Side-chain changes in a nanobody against a DUF2591 protein

A tryptophan on a beta strand was the most distinctive residue of this site, with a histidine, an arginine and two leucines nearby. The target was a DUF2591 domain-containing protein from Gammaproteobacteria, and the binder was a nanobody of 119 residues. Every structure and effect on binding that I describe was computed, so take each as a presumably reasonable guess, not a measurement.

The target sequence: MSNIEVKTADLIGPALDWAVALATGADELKVGADGGVSCIYQLPDGGCWTNYYRPSTDWSQGGPLIEKHITALNQSGTETWWAHSEDRLGLGPTALIAACRAIVAAKLGDTVSVPAELAQP

The starting nanobody: EVQLVESGGGLVQPGGSLRLSCAASGFTSGETMESWVRQAPGKGLEWVATIIVSYDYIDYVDSVKGRFTISRDNAKKSLYLQMNSLRAEDTAVYYCAKYVFGRTLEEYRGQGTLVTVSS

I have numbered each chain sequentially, without an antibody scheme. Each mutant was made from the best design so far and compared with it.

The first change, p.Phe101Thr in the binder's CDR3, probably impaired binding. The phenylalanine had rested against the target's Trp82, His84 and Leu89, and the mutant could not be placed with confidence. Threonine was presumably too small to span that patch.

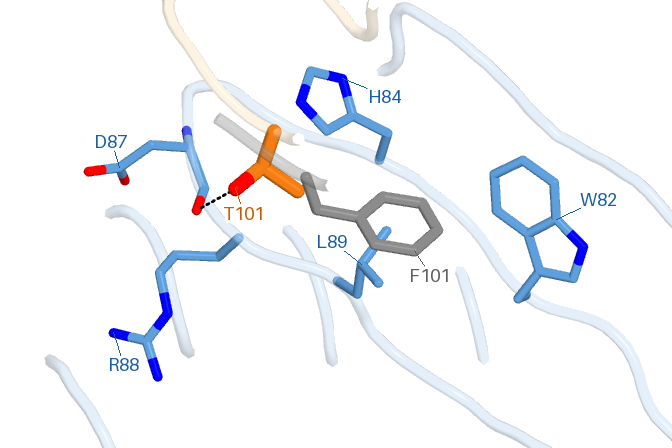
The change p.Phe101Thr, with the old side chain gray, the new one orange, and target residues including Trp82, His84 and Leu89 blue. Each close-up shows one of several predicted models, with close polar atoms joined by dashes; only those that persist from model to model count as bonds in the text.

As I read the prediction, p.Gly102Arg, one residue along, was a loss for binding. The glycine's backbone had formed a hydrogen bond with the target's His84, and with arginine no reliable complex emerged. The loop may have needed glycine's small size or flexibility.

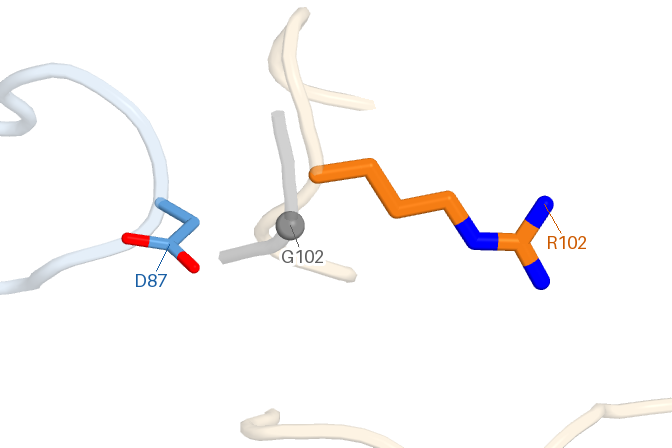
The change p.Gly102Arg, shown with the target's Asp87.

On this prediction, p.Glu31Met in CDR1 with p.Thr50Asp in CDR2 would make binding much weaker. The binder's Glu31 had formed a salt bridge with target Arg88, and had both touched target Leu89 and hydrogen-bonded to its backbone. Binder Thr50 had only grazed target Ser76. The mutant's placement was uncertain, and I could not divide the blame.

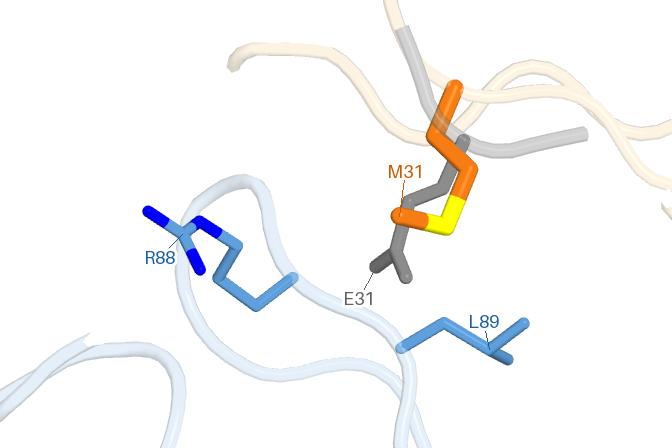
The change p.Glu31Met, with the target's Arg88 and Leu89.

The short version for p.Glu31Asp with p.Arg103Trp was likely worse binding. Aspartate kept the charge that had paired with target Arg88 but had less reach, while tryptophan replaced a CDR3 arginine that had brushed target His84, Glu86 and Asp87. Either change could explain why no convincing complex appeared.

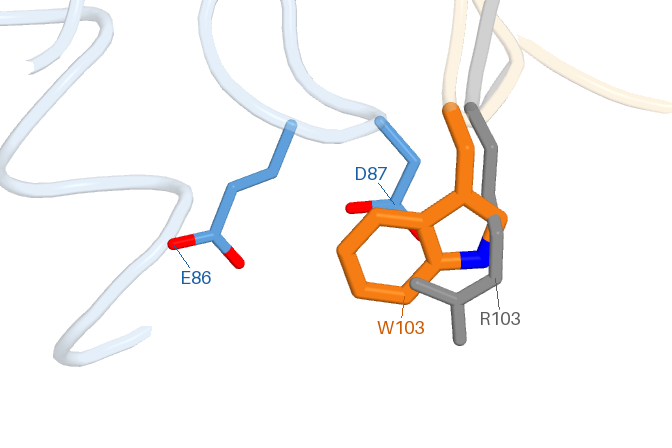
The change p.Arg103Trp, with the target's Glu86 and Asp87.

On the matter of p.Tyr99Lys in CDR3, predicted binding improved greatly. The tyrosine had made no consistent contact, whereas lysine lay against the target's Trp82. Its flexible hydrocarbon chain and positive tip can both suit an aromatic ring, which may explain the gain. This mutant became the best design so far, and Lys99 was carried forward.

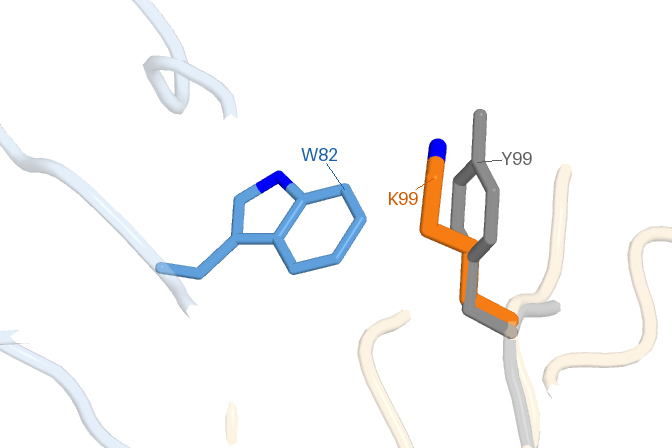
The change p.Tyr99Lys, with the target's Trp82.

In CDR1, p.Met33Asn probably impaired binding severely. Methionine had also leaned on target Trp82, and without it the nanobody had no dependable position. I inferred that a short, polar amide was a poor substitute beside that ring.

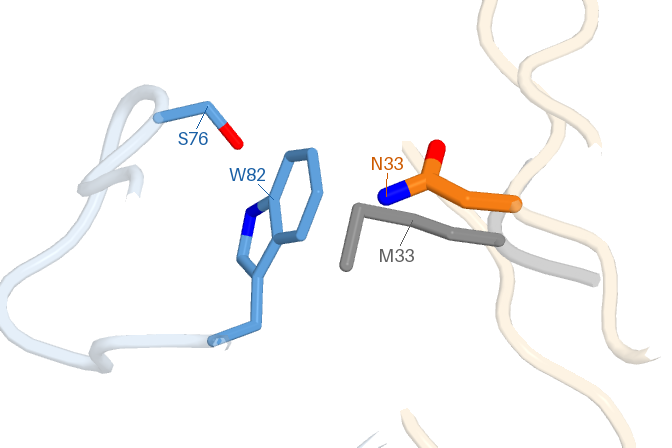
The change p.Met33Asn, with the target's Ser76 and Trp82.

The way I saw it, p.Gly102Arg with p.Thr104Ile was a large predicted loss. Both original CDR3 residues had met target His84, glycine through its backbone hydrogen bond and threonine only faintly. The new arrangement was unresolved. Arginine had already fared badly alone, though in the starting design, so isoleucine's share remained unclear.

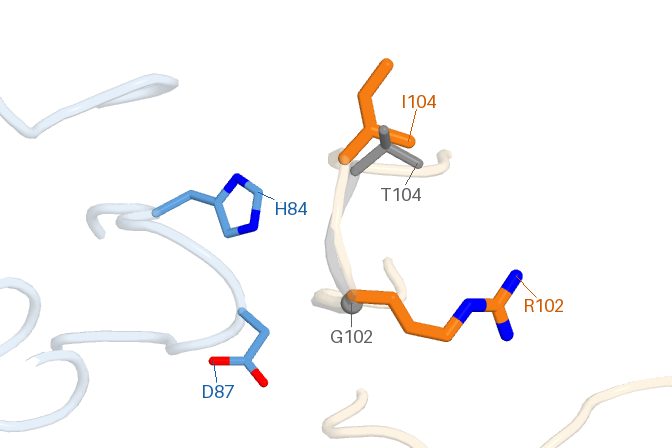
The changes p.Thr104Ile and p.Gly102Arg, laid onto the earlier design's pose, with the target's His84 and Asp87.

As modelled, p.Asp59Glu in CDR2 with p.Phe101Ser in CDR3 would make binding far weaker. The aspartate had scarcely reached target Thr78, while the phenylalanine had covered target Trp82, His84 and Leu89. The mutant gave no trustworthy complex. I suspected the missing ring, given the earlier threonine result, but serine was never tried alone.

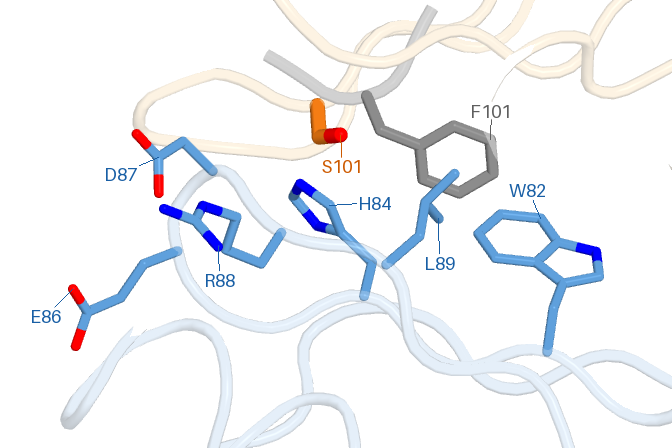
The change p.Phe101Ser, with target residues including Trp82, His84 and Leu89.

The short version for p.Gly102His was likely much worse binding. Once again the glycine that had bonded to target His84 was replaced, and the nanobody could not be placed reliably. Histidine and arginine differ in shape and usual charge, suggesting that this spot had little tolerance for bulk.

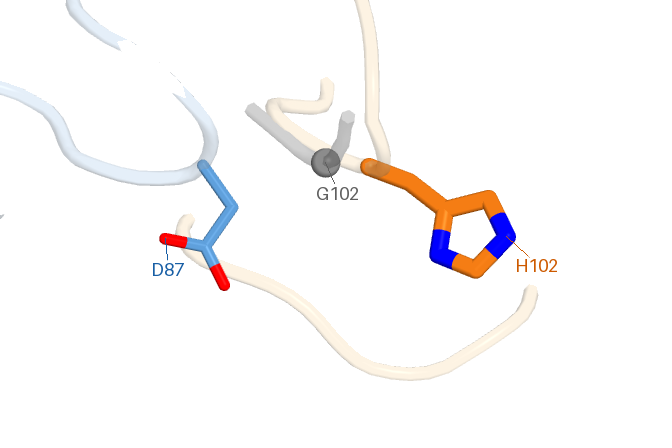
The change p.Gly102His, laid onto the earlier design's pose, with the target's Asp87.

As for p.Glu31Phe, computed binding suffered badly. A phenyl ring could supply neither glutamate's salt bridge to target Arg88 nor a side-chain hydrogen bond to the backbone of target Leu89. Its bulk may also have mattered, but the structure was too uncertain to tell.

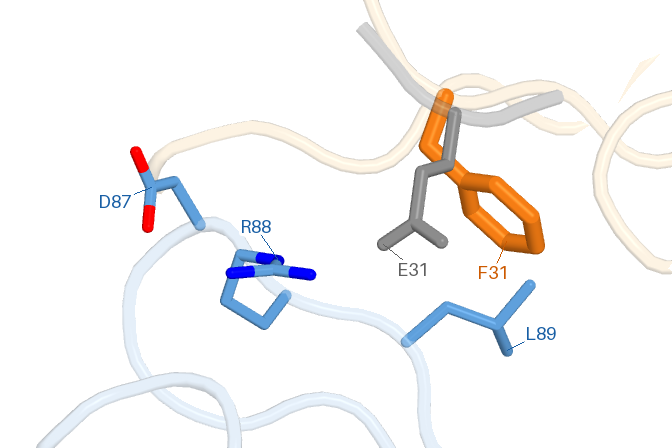
The change p.Glu31Phe, laid onto the earlier design's pose, with the target's Asp87, Arg88 and Leu89.

In CDR2, p.Tyr57Thr probably impaired binding. Tyrosine had hydrogen-bonded to target Thr80 and lain against both it and target Leu91. Threonine kept only a glancing touch on that leucine, apparently having a hydroxyl but not the reach. A new contact between binder Met33 and target Ser76 did not make up the difference.

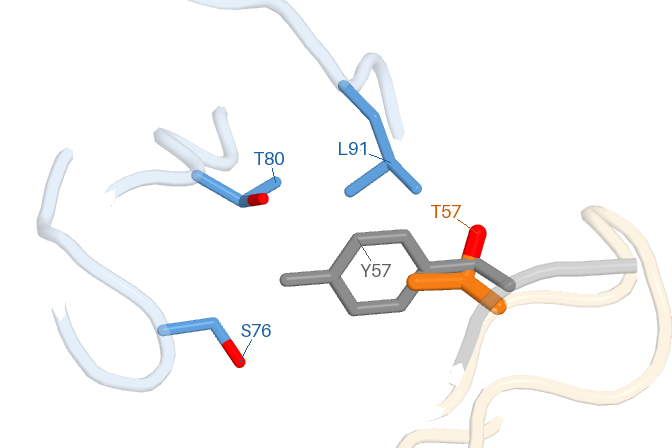
The change p.Tyr57Thr, with the target's Ser76, Thr80 and Leu91.

To my eye, p.Thr104Val was a loss for predicted binding. It swapped a hydroxyl for a methyl group, and both residues merely skimmed target His84. Elsewhere, binder Tyr57 lost its hydrogen bond to target Thr80, so the effect may have been indirect.

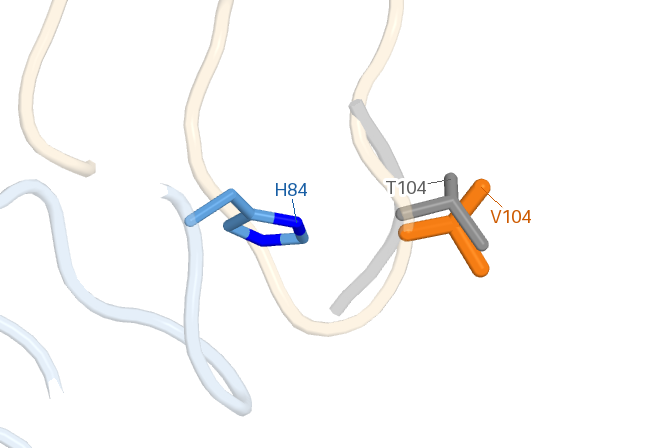
The change p.Thr104Val, with the target's His84.

On this prediction, p.Leu105Met in CDR3 would make binding much weaker. Both side chains sat against target Trp82, so the contacts did not explain the drop. Perhaps branched leucine fitted more snugly than the more flexible methionine.

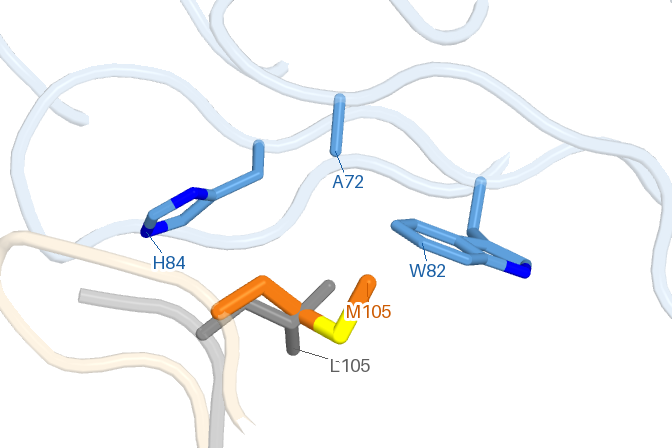
The change p.Leu105Met, with the target's Ala72, Trp82 and His84.

For p.Met33Ser, the short version was likely far worse binding. The methionine that had met target Trp82 was gone, and no credible placement remained. Serine thus echoed asparagine, suggesting that this position needed length, nonpolar character or both.

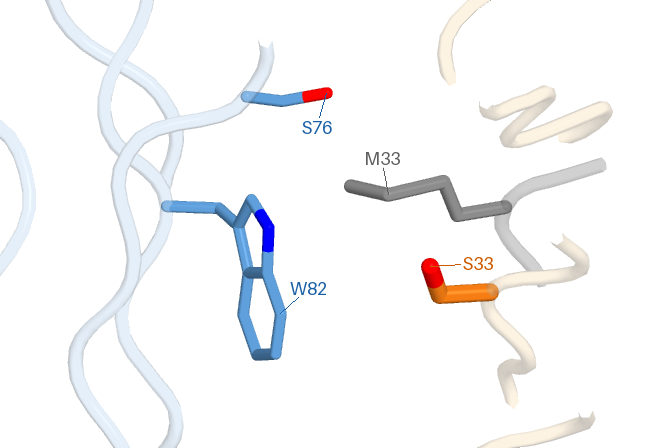
The change p.Met33Ser, with the target's Ser76 and Trp82.

On the matter of p.Glu31Arg with p.Arg103Asn, expected binding suffered heavily. The former put a positive charge where glutamate had paired with target Arg88, and the latter removed one near the target's acidic Glu86 and Asp87. Poorer charge matching was plausible, but with two changes and an uncertain complex I could not isolate a cause.

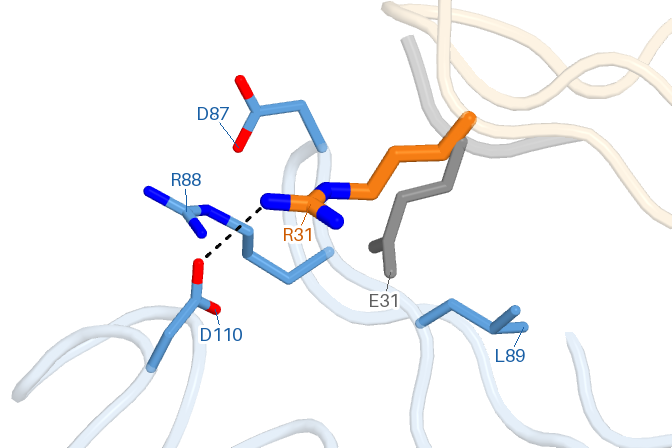
The change p.Glu31Arg, with the target's Asp87, Arg88, Leu89 and Asp110.

The change p.Glu31Tyr probably impaired binding greatly. Tyrosine gave up the salt bridge, yet it hydrogen-bonded to the target's Arg88 and Asp110 and pressed against its Arg88 and Leu89. Those contacts did not account for the result, although phenylalanine had likewise suggested that a large ring fitted poorly here.

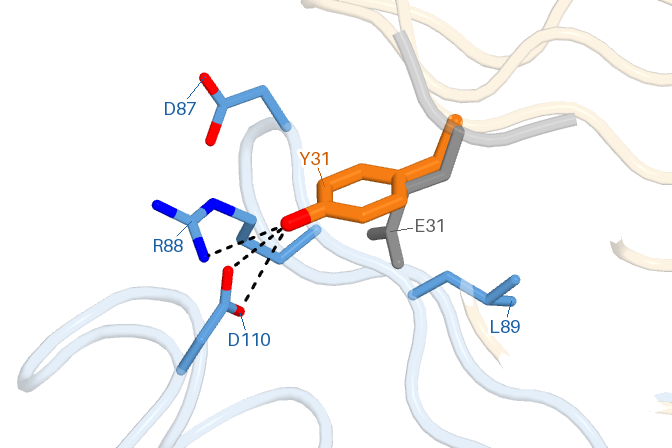
The change p.Glu31Tyr, with the target's Asp87, Arg88, Leu89 and Asp110.

The way I saw it, p.Glu31Ile in CDR1 with p.Tyr55Phe in CDR2 was a gain for predicted binding. Isoleucine stayed against target Leu89, without glutamate's salt bridge or hydrogen bond. Phenylalanine kept tyrosine's contacts with target Ala9, Leu89 and Leu91 but lost its hydrogen bond to the Leu89 backbone. Meanwhile, binder Tyr57 moved its hydrogen bond from target Thr80 to the backbone of target Ser76. Nonpolar side chains may have suited this leucine patch because they cost less to remove from water, but neither change was tried alone. Both were kept.

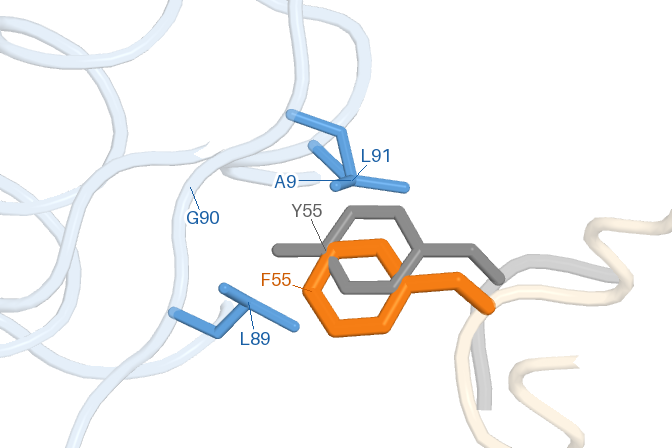
The change p.Tyr55Phe, with the target's Ala9, Leu89, Gly90 and Leu91.

That mutant, carrying p.Glu31Ile, p.Tyr55Phe and p.Tyr99Lys, was the best overall. Its predicted binding was far better than that of the starting nanobody, and its interface was modelled with moderate confidence.

Its sequence: EVQLVESGGGLVQPGGSLRLSCAASGFTSGITMESWVRQAPGKGLEWVATIIVSFDYIDYVDSVKGRFTISRDNAKKSLYLQMNSLRAEDTAVYYCAKKVFGRTLEEYRGQGTLVTVSS

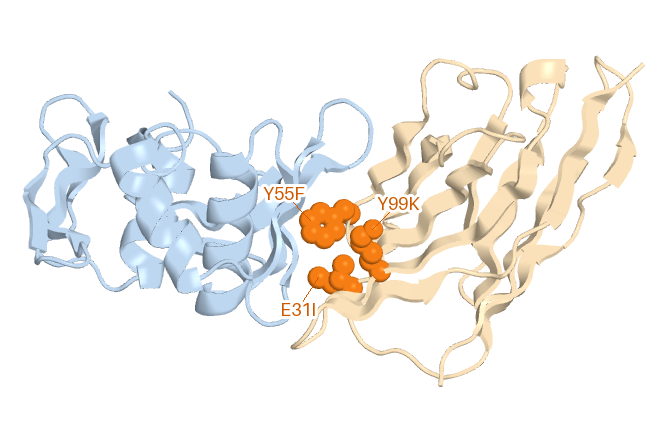
The whole final complex, with the target pale blue, the binder pale orange, and the side chains from p.Glu31Ile, p.Tyr55Phe and p.Tyr99Lys as orange spheres.

So what did this target want from a binder? The predictions favored surrounding its Trp82 with the binder's Met33, Lys99, Phe101 and Leu105: a long nonpolar chain, a flexible positive one, an aromatic ring and a branched aliphatic group. They also favored glycine at binder position 102, whose backbone bonded to target His84.

Over the target's Leu89 and Leu91, they favored a largely nonpolar surface built from the binder's Ile31, Ile52, Phe55 and Tyr57, and the salt bridge to target Arg88 was dispensable in that combination. Along the target's Ser76, Gly77 and Thr78, binder Trp47 supplied packing while binder Tyr57 and Asp59 hydrogen-bonded to the backbone, though neither Trp47 nor Ile52 was ever varied.

What the predictions disfavored in the binder were small polar residues at 33, 57 and 101, bulky ones at 102, and aromatic rings at 31. Even mild substitutions in CDR3 carried a predicted cost, with threonine preferred to valine at 104 and leucine strongly preferred to methionine at 105.